The starting design is a nanobody directed at an allergen V5/Tpx-1 family protein from Streptomyces.

Target: MVEASAAPAAPQAAGALPAAQAKVLELVNQARAAAGCPALTANEKLTKAAQDHSADMAAHRNMSHTGSDGSDAGQRITRAGYQWRTYGENVAYGYSTPEQVMEGWMNSPGHKRNILDCSYKEIGIGLAQPGQYWTQDFGATR

Starting design: QVQLVETGGGLVQPGGSLRLSCTASGFTSRFPFMTWYRQAPGKQRELVAVIFYDGDFINYTDSVRGRFTISRDNTKNMVYLQMNSLKPEDTAVYYCNVLFYNSWGQGTQVTVSS

In silico complex, binder last:
Amino acid sequence: MVEASAAPAAPQAAGALPAAQAKVLELVNQARAAAGCPALTANEKLTKAAQDHSADMAAHRNMSHTGSDGSDAGQRITRAGYQWRTYGENVAYGYSTPEQVMEGWMNSPGHKRNILDCSYKEIGIGLAQPGQYWTQDFGATR
Amino acid sequence: QVQLVETGGGLVQPGGSLRLSCTASGFTSRFPFMTWYRQAPGKQRELVAVIFYDGDFINYTDSVRGRFTISRDNTKNMVYLQMNSLKPEDTAVYYCNVLFYNSWGQGTQVTVSS
Repeated sequence: MVEASAAPAAPQAAGALPAAQAKVLELVNQARAAAGCPALTANEKLTKAAQDHSADMAAHRNMSHTGSDGSDAGQRITRAGYQWRTYGENVAYGYSTPEQVMEGWMNSPGHKRNILDCSYKEIGIGLAQPGQYWTQDFGATR
Repeated sequence: QVQLVETGGGLVQPGGSLRLSCTASGFTSRFPFMTWYRQAPGKQRELVAVIFYDGDFINYTDSVRGRFTISRDNTKNMVYLQMNSLKPEDTAVYYCNVLFYNSWGQGTQVTVSS
């Protein structure tokens, strides 16, 4: 595992995602703009849920929407404190770059439907090693 | 390295038609979607039309809906924009793009003038 550089916190972004997750957000919003959906904003609670799930999948080498404790995405998002009205989740593993994982998701109809669902307002993005385990948690609050 | 070449622009009178073509190369697999953008003088580049690889989603900006038609030939990695009922406000440089690749061609100029 390679540590991030000495400046992993983007100097200008409050609550900033790490560089790879920030790039995924940018690409998500490019796809959403093309589809006519409003842009998503990063949410700290969704990001905690997504990051914890990526870490769980990496630790168990198991890509699934079901956590090792039997939790589903909604339970994980609720535990992180997000008061969802609606939610969605995409997972993947083994993609080395933000562009590659986004290409994979957008070529999968179910994952694409989550990314292009105009009802979502916020997103959390996780990435964990080893194995490049990615999670997107989408939401809109009550 | 993605390479994009736009052709088919020109000078046309209001109410006329043009067909733009985009050849995309440097790809190793299929792409999720291809788009047309345009940039008028002094304005930001704006989305015009989008088509997904399987053709299951097509969208247009409101100002061109009903007048422009996007299509693609996946066997040739080509995308087309048929522009009918052209108006002076359609005057712009038109670019095609493959999303997630920040690579742009020279574009093709469309000028609609009486």

Residues are numbered sequentially along each chain, without an antibody numbering scheme. All structures and effects on binding here are computed predictions, not measurements.

The binder sits against a largely helical surface. In CDR3, F100 rests on target L27, A31, M102, E103 and M106, L99 lies against Q30 and A31, and Y101 hydrogen-bonds to E103. In CDR1, P32 meets target E103 and M106, while F33 meets A31 and M106. Framework L47 and CDR2 residues V50 and F57 cover target A34 and A35. Also in CDR2, F52 lies against target K112 and L116, and D56 forms a salt bridge with K112.

## Design 1

Problem: True or false: relative to the starting design, D to E at position 56 is predicted to favor binding.

Solution: False; predicted binding is essentially unaffected. D56 pairs with target K112. Glutamate keeps the negative charge on a longer side chain, but its placement is uncertain, so the salt bridge may or may not survive. D56 stays.

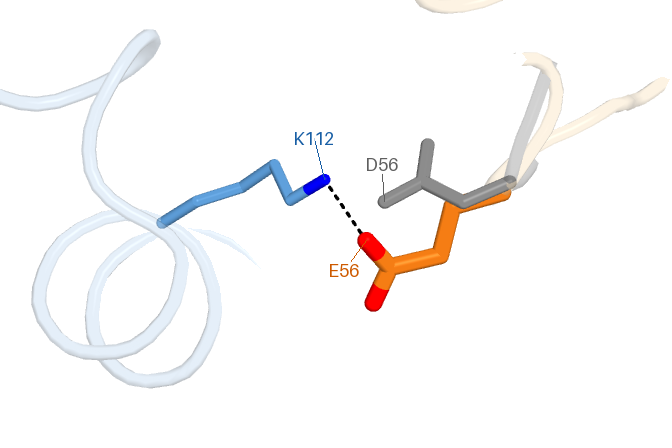
D to E at position 56 near target K112, with the old side chain gray, the new one orange and target residues blue. The close-ups each come from a single predicted structure, whose polar contacts are dashed; the text counts only contacts that most of the models share.

## Design 2

Problem: Would L to V at position 99 make a stronger or a weaker candidate for binding?

Solution: Neither; the prediction is about the same. L99 lies against target Q30 and A31, whereas the shorter valine only grazes Q30. A smaller nonpolar residue appears tolerable here. L99 stays.

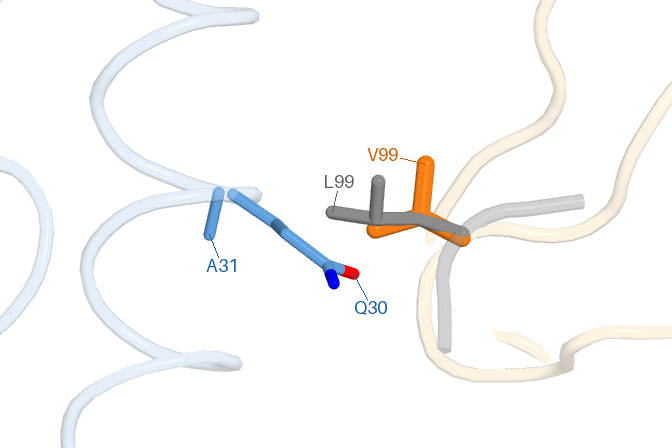
L to V at position 99, with target Q30 and A31.

## Design 3

Problem: Is predicted binding better after F to Q at position 100, or not?

Solution: No, it is worse. The F100 ring spans target L27, A31, M102, E103 and M106, a mostly nonpolar patch between helices. Glutamine cannot be placed reliably, and its polar amide is probably a poor replacement for the ring. F100 stays.

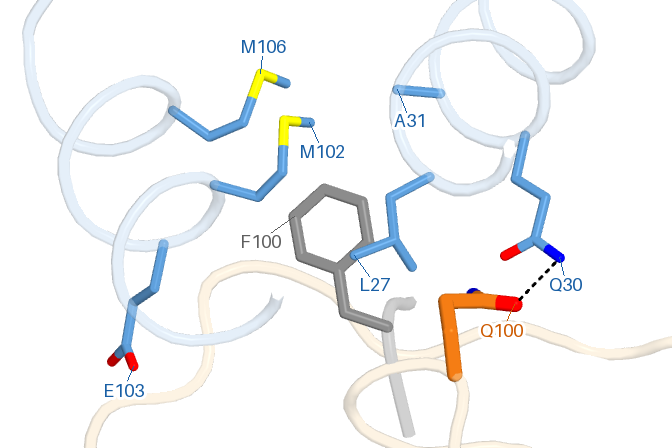
F to Q at position 100, with target L27, Q30, A31, M102, E103 and M106.

## Design 4

Problem: Does modelled binding get worse or better with F to I at both positions 31 and 57?

Solution: Far better, most likely. F31 only brushes target E103 and N107, and I31 makes no lasting contact. I57 rests on target A35, as F57 does.

Elsewhere, the binder's R30 backbone gains a hydrogen bond to target N107, and F52 gains contact with A34 and A35, while F33 leaves M106. Removing the bulky rings may let the loops settle differently, though neither substitution can be credited alone. Both enter the running best.

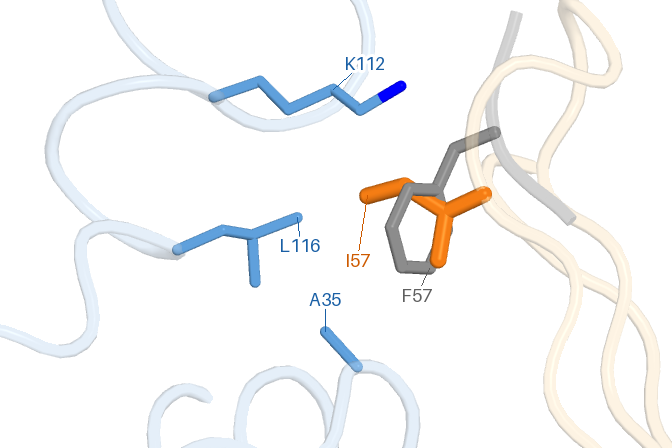
F to I at position 57, with target A35, K112 and L116.

## Design 5

Problem: True or false: relative to the running best, S to A at position 29 is predicted to favor binding.

Solution: False; predicted binding hardly changes. S29 hydrogen-bonds to target E103, while alanine, lacking the hydroxyl, just skims it. That bond seems to contribute little. S29 stays.

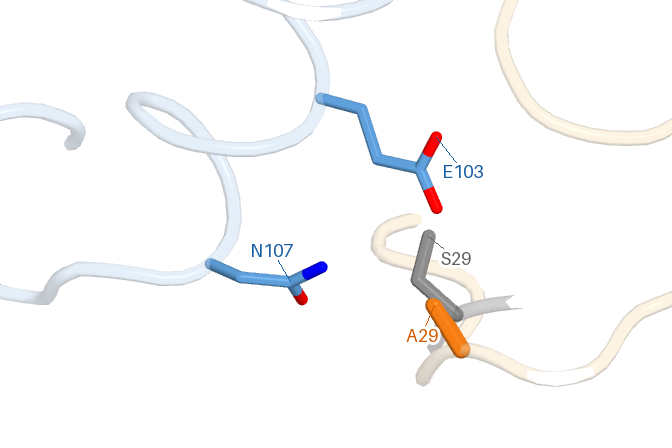
S to A at position 29, with target E103 and N107.

## Design 6

Problem: Would R to K at position 30 make a stronger or a weaker candidate?

Solution: Neither; the two are predicted to be about equivalent. R30 bonds to target N107 through its own backbone and also to the N107 backbone. Lysine keeps the former bond and leans against N107, which apparently suffices. R30 stays.

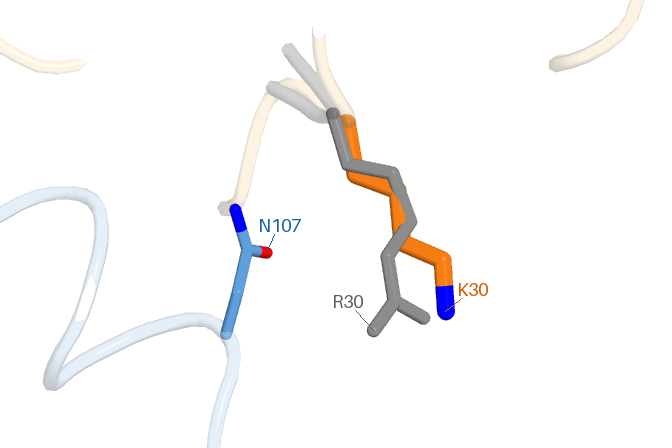
R to K at position 30, with target N107.

## Design 7

Problem: Is predicted binding better after P to H at position 32, or not?

Solution: No, it is far worse. P32 fits against target M106 and N107, but histidine keeps only N107. Binder F33 regains M106, yet R30 loses its backbone bond to N107 and F52 loses A34. The larger ring probably crowds the helix and shifts neighboring residues. The substitution is dropped.

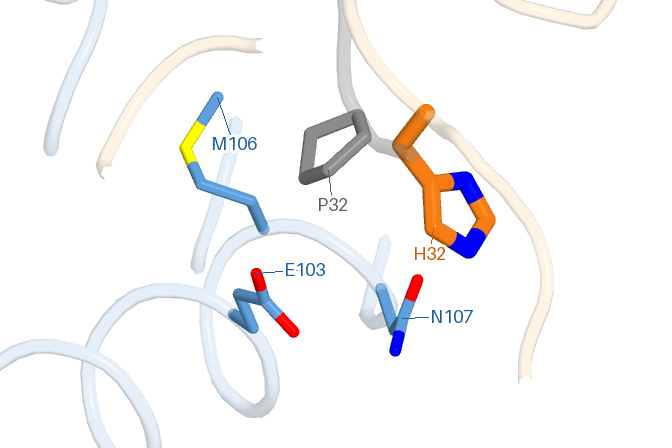
P to H at position 32, with target E103, M106 and N107.

## Design 8

Problem: Does modelled binding get worse or better with D to K at position 56?

Solution: Worse, most likely. The salt bridge to target K112 disappears, and K56 finds no stable partner. Since glutamate is tolerated, the likely problem is a positive charge facing another positive charge. D56 stays.

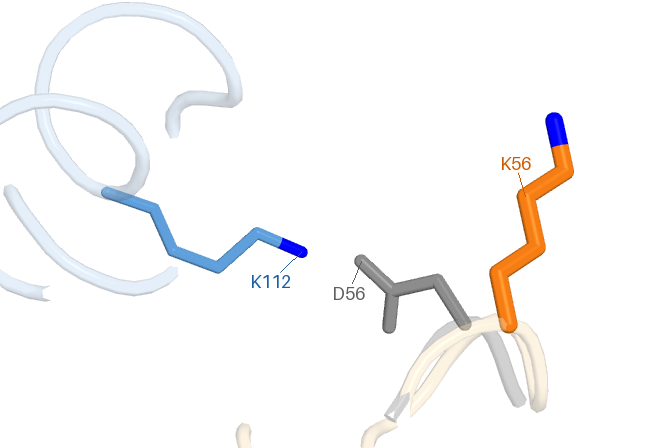
D to K at position 56, with target K112.

## Design 9

Problem: True or false: relative to the running best, F to Y at position 52 is predicted to favor binding.

Solution: True. F52 lies against target A34, A35 and L116. Tyrosine instead rests on K112 and hydrogen-bonds to the M106 backbone. Binder F33 also picks up target M106, and L99 picks up Q30. The gain may come from the added hydroxyl, the repacking or both. Y52 joins the running best.

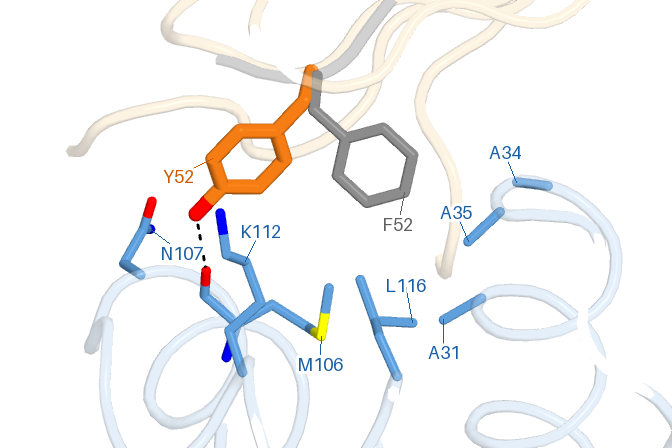
F to Y at position 52, with target residues including A34, A35, M106, K112 and L116.

## Design 10

Problem: Would Y to E at position 52 make a stronger or a weaker candidate?

Solution: Much weaker, the prediction suggests. Glutamate gives up tyrosine's packing on target K112 and its bond to the M106 backbone. It forms a salt bridge with K112, but binder D56 loses its own, and F33 gains contact with L116. Merely exchanging one salt bridge for another apparently cannot repay the loss of the ring. Y52 stays.

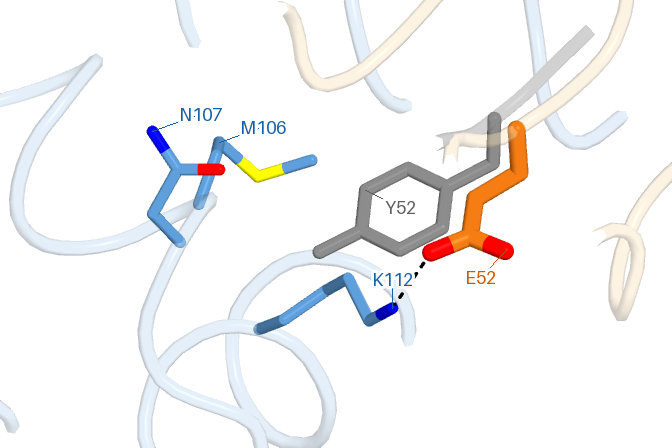
Y to E at position 52, with target M106, N107 and K112.

## Design 11

Problem: Is predicted binding better after L to T at position 99, or not?

Solution: No, it is worse. Leucine's contacts with target Q30 and A31 go, and threonine holds none consistently. Similarly sized valine is tolerated in an earlier design, so polarity may matter more than length. L99 stays.

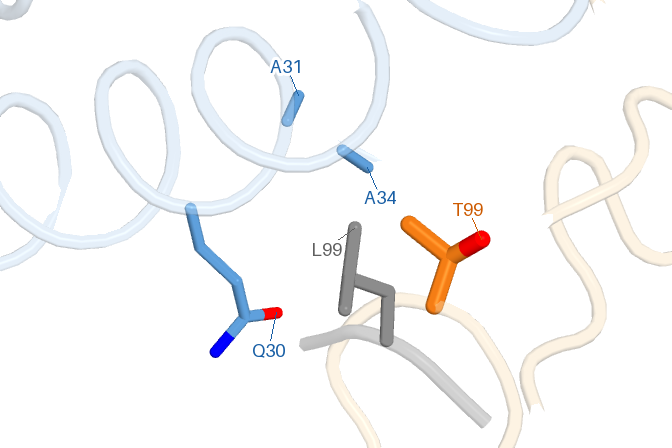
L to T at position 99, with target Q30, A31 and A34.

## Design 12

Problem: Does modelled binding get worse or better with P to A at position 32?

Solution: Better, most likely. P32 sits against target E103, M106 and N107. Alanine keeps M106 and adds a backbone hydrogen bond to E103, although binder S29 loses its bond to that residue. Unlike proline, alanine has a backbone NH to donate, and unlike histidine it is small, which plausibly explains the gain. A32 joins the running best.

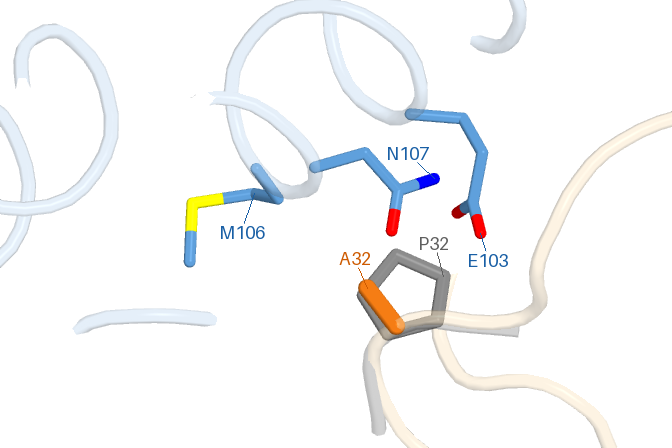
P to A at position 32, with target E103, M106 and N107.

## Design 13

Problem: True or false: relative to the running best, R to N at position 30 with N to F at position 59 is predicted to favor binding.

Solution: False; the pair is predicted to disfavor binding strongly. N30 keeps the backbone bond to target N107 but loses arginine's additional hydrogen bond and packing there. F59 touches target A34 but cannot reproduce the hydrogen bond from N59 to its backbone. Either loss could be responsible. Both substitutions are dropped.

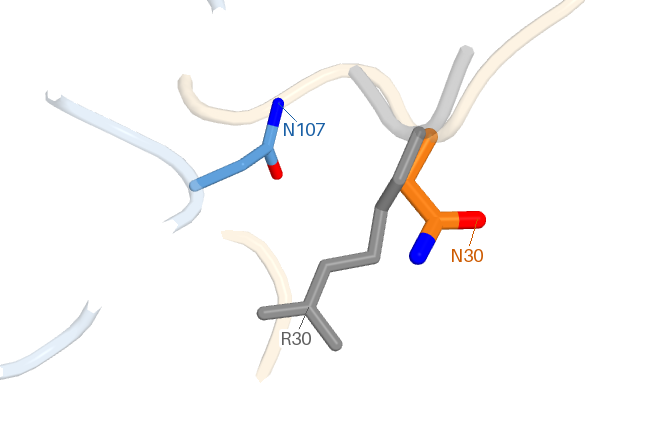
R to N at position 30, with target N107.

## Design 14

Problem: Would I to L at position 57 make a stronger or a weaker candidate?

Solution: Weaker, by prediction. Both residues rest on target A35, so the contacts do not explain the difference. Isoleucine's branching close to the backbone may suit the local shape better. I57 stays.

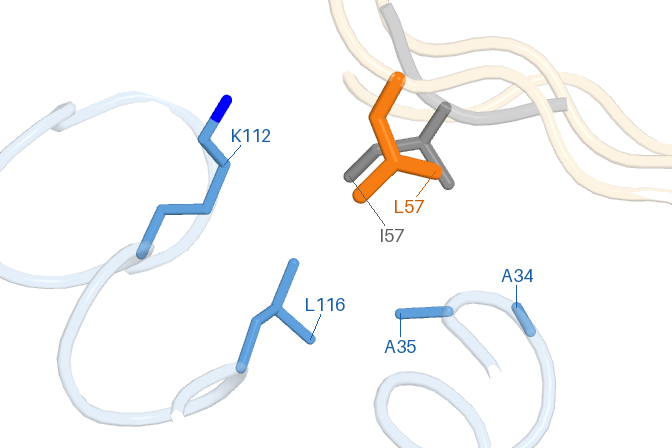
I to L at position 57, with target A34, A35, K112 and L116.

## Design 15

Problem: Is predicted binding better after I to F at position 31 with I to V at position 57, or not?

Solution: No, it is far worse. I31 faintly touches target E103 and N107, and F31 just grazes E103. V57 still meets target A35. These small changes leave the drop unexplained, and the restored ring and the shortened side chain cannot be judged separately. Both isoleucines stay.

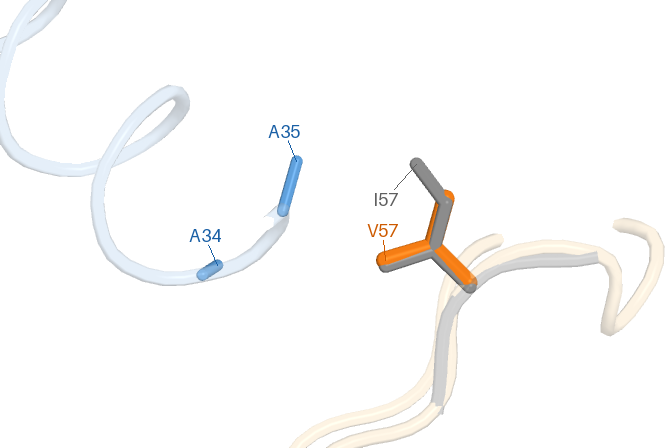
I to V at position 57, with target A34 and A35 and the old binder laid onto the new pose.

## Design 16

Problem: Does modelled binding get worse or better with R to K at position 30 and Y to F at position 52?

Solution: Most likely neither. K30 keeps the backbone bond and packing with target N107 but loses the additional hydrogen bond. F52 loses the bond to the target's M106 backbone, yet lies against M106 and K112.

Binder F33 gains target A31, and Y101 gains E99 and E103, while A32 loses M106 and L99 loses A31. These shifts may balance out, and the tyrosine hydroxyl appears dispensable in this setting. Neither substitution is kept.

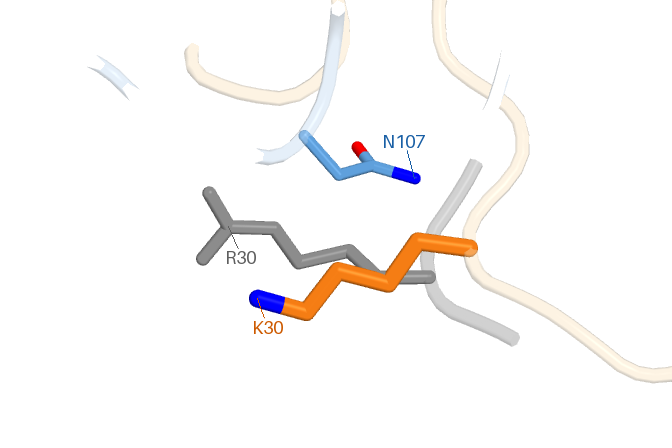
R to K at position 30, with target N107.

## What the target wants

The overall best is design 12, which carries F to I at positions 31 and 57, P to A at position 32, and F to Y at position 52. Its interface is confidently modelled, and its predicted binding is far better than that of the starting design.

Final design: QVQLVETGGGLVQPGGSLRLSCTASGFTSRIAFMTWYRQAPGKQRELVAVIYYDGDIINYTDSVRGRFTISRDNTKNMVYLQMNSLKPEDTAVYYCNVLFYNSWGQGTQVTVSS

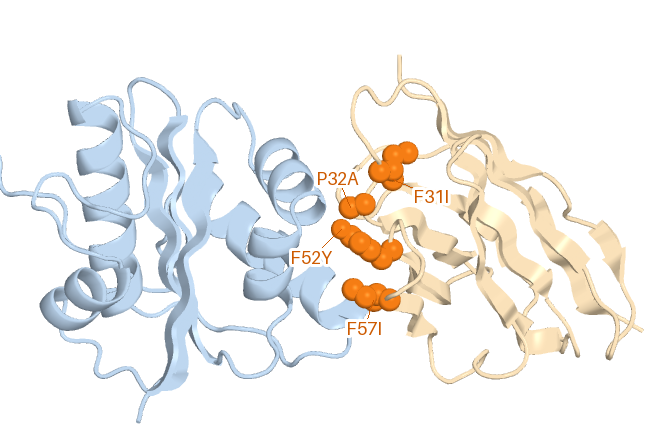
The final complex, with the target pale blue, the binder pale orange and side chains that differ from the start as orange spheres.

The predictions favor nonpolar cover for the target's helices: binder F100 on the patch around L27, M102 and M106, leucine or valine at 99 near Q30, and F33 and V50 against A34. They favor isoleucine at binder position 57, over target A35, together with isoleucine at 31.

Near target E103 and M106, they favor a small residue with a free backbone NH at binder position 32. Beside target K112, they favor an aromatic ring at 52 and an acidic side chain at 56. Arginine or lysine suits position 30, against target N107, and the best design retains the bond from N59 to the target's A34 backbone.

The predictions disfavor histidine at 32, glutamate at 52, lysine at 56, leucine at 57, and polar replacements at 99 or 100. They also weigh against pairing N30 with F59, or F31 with V57.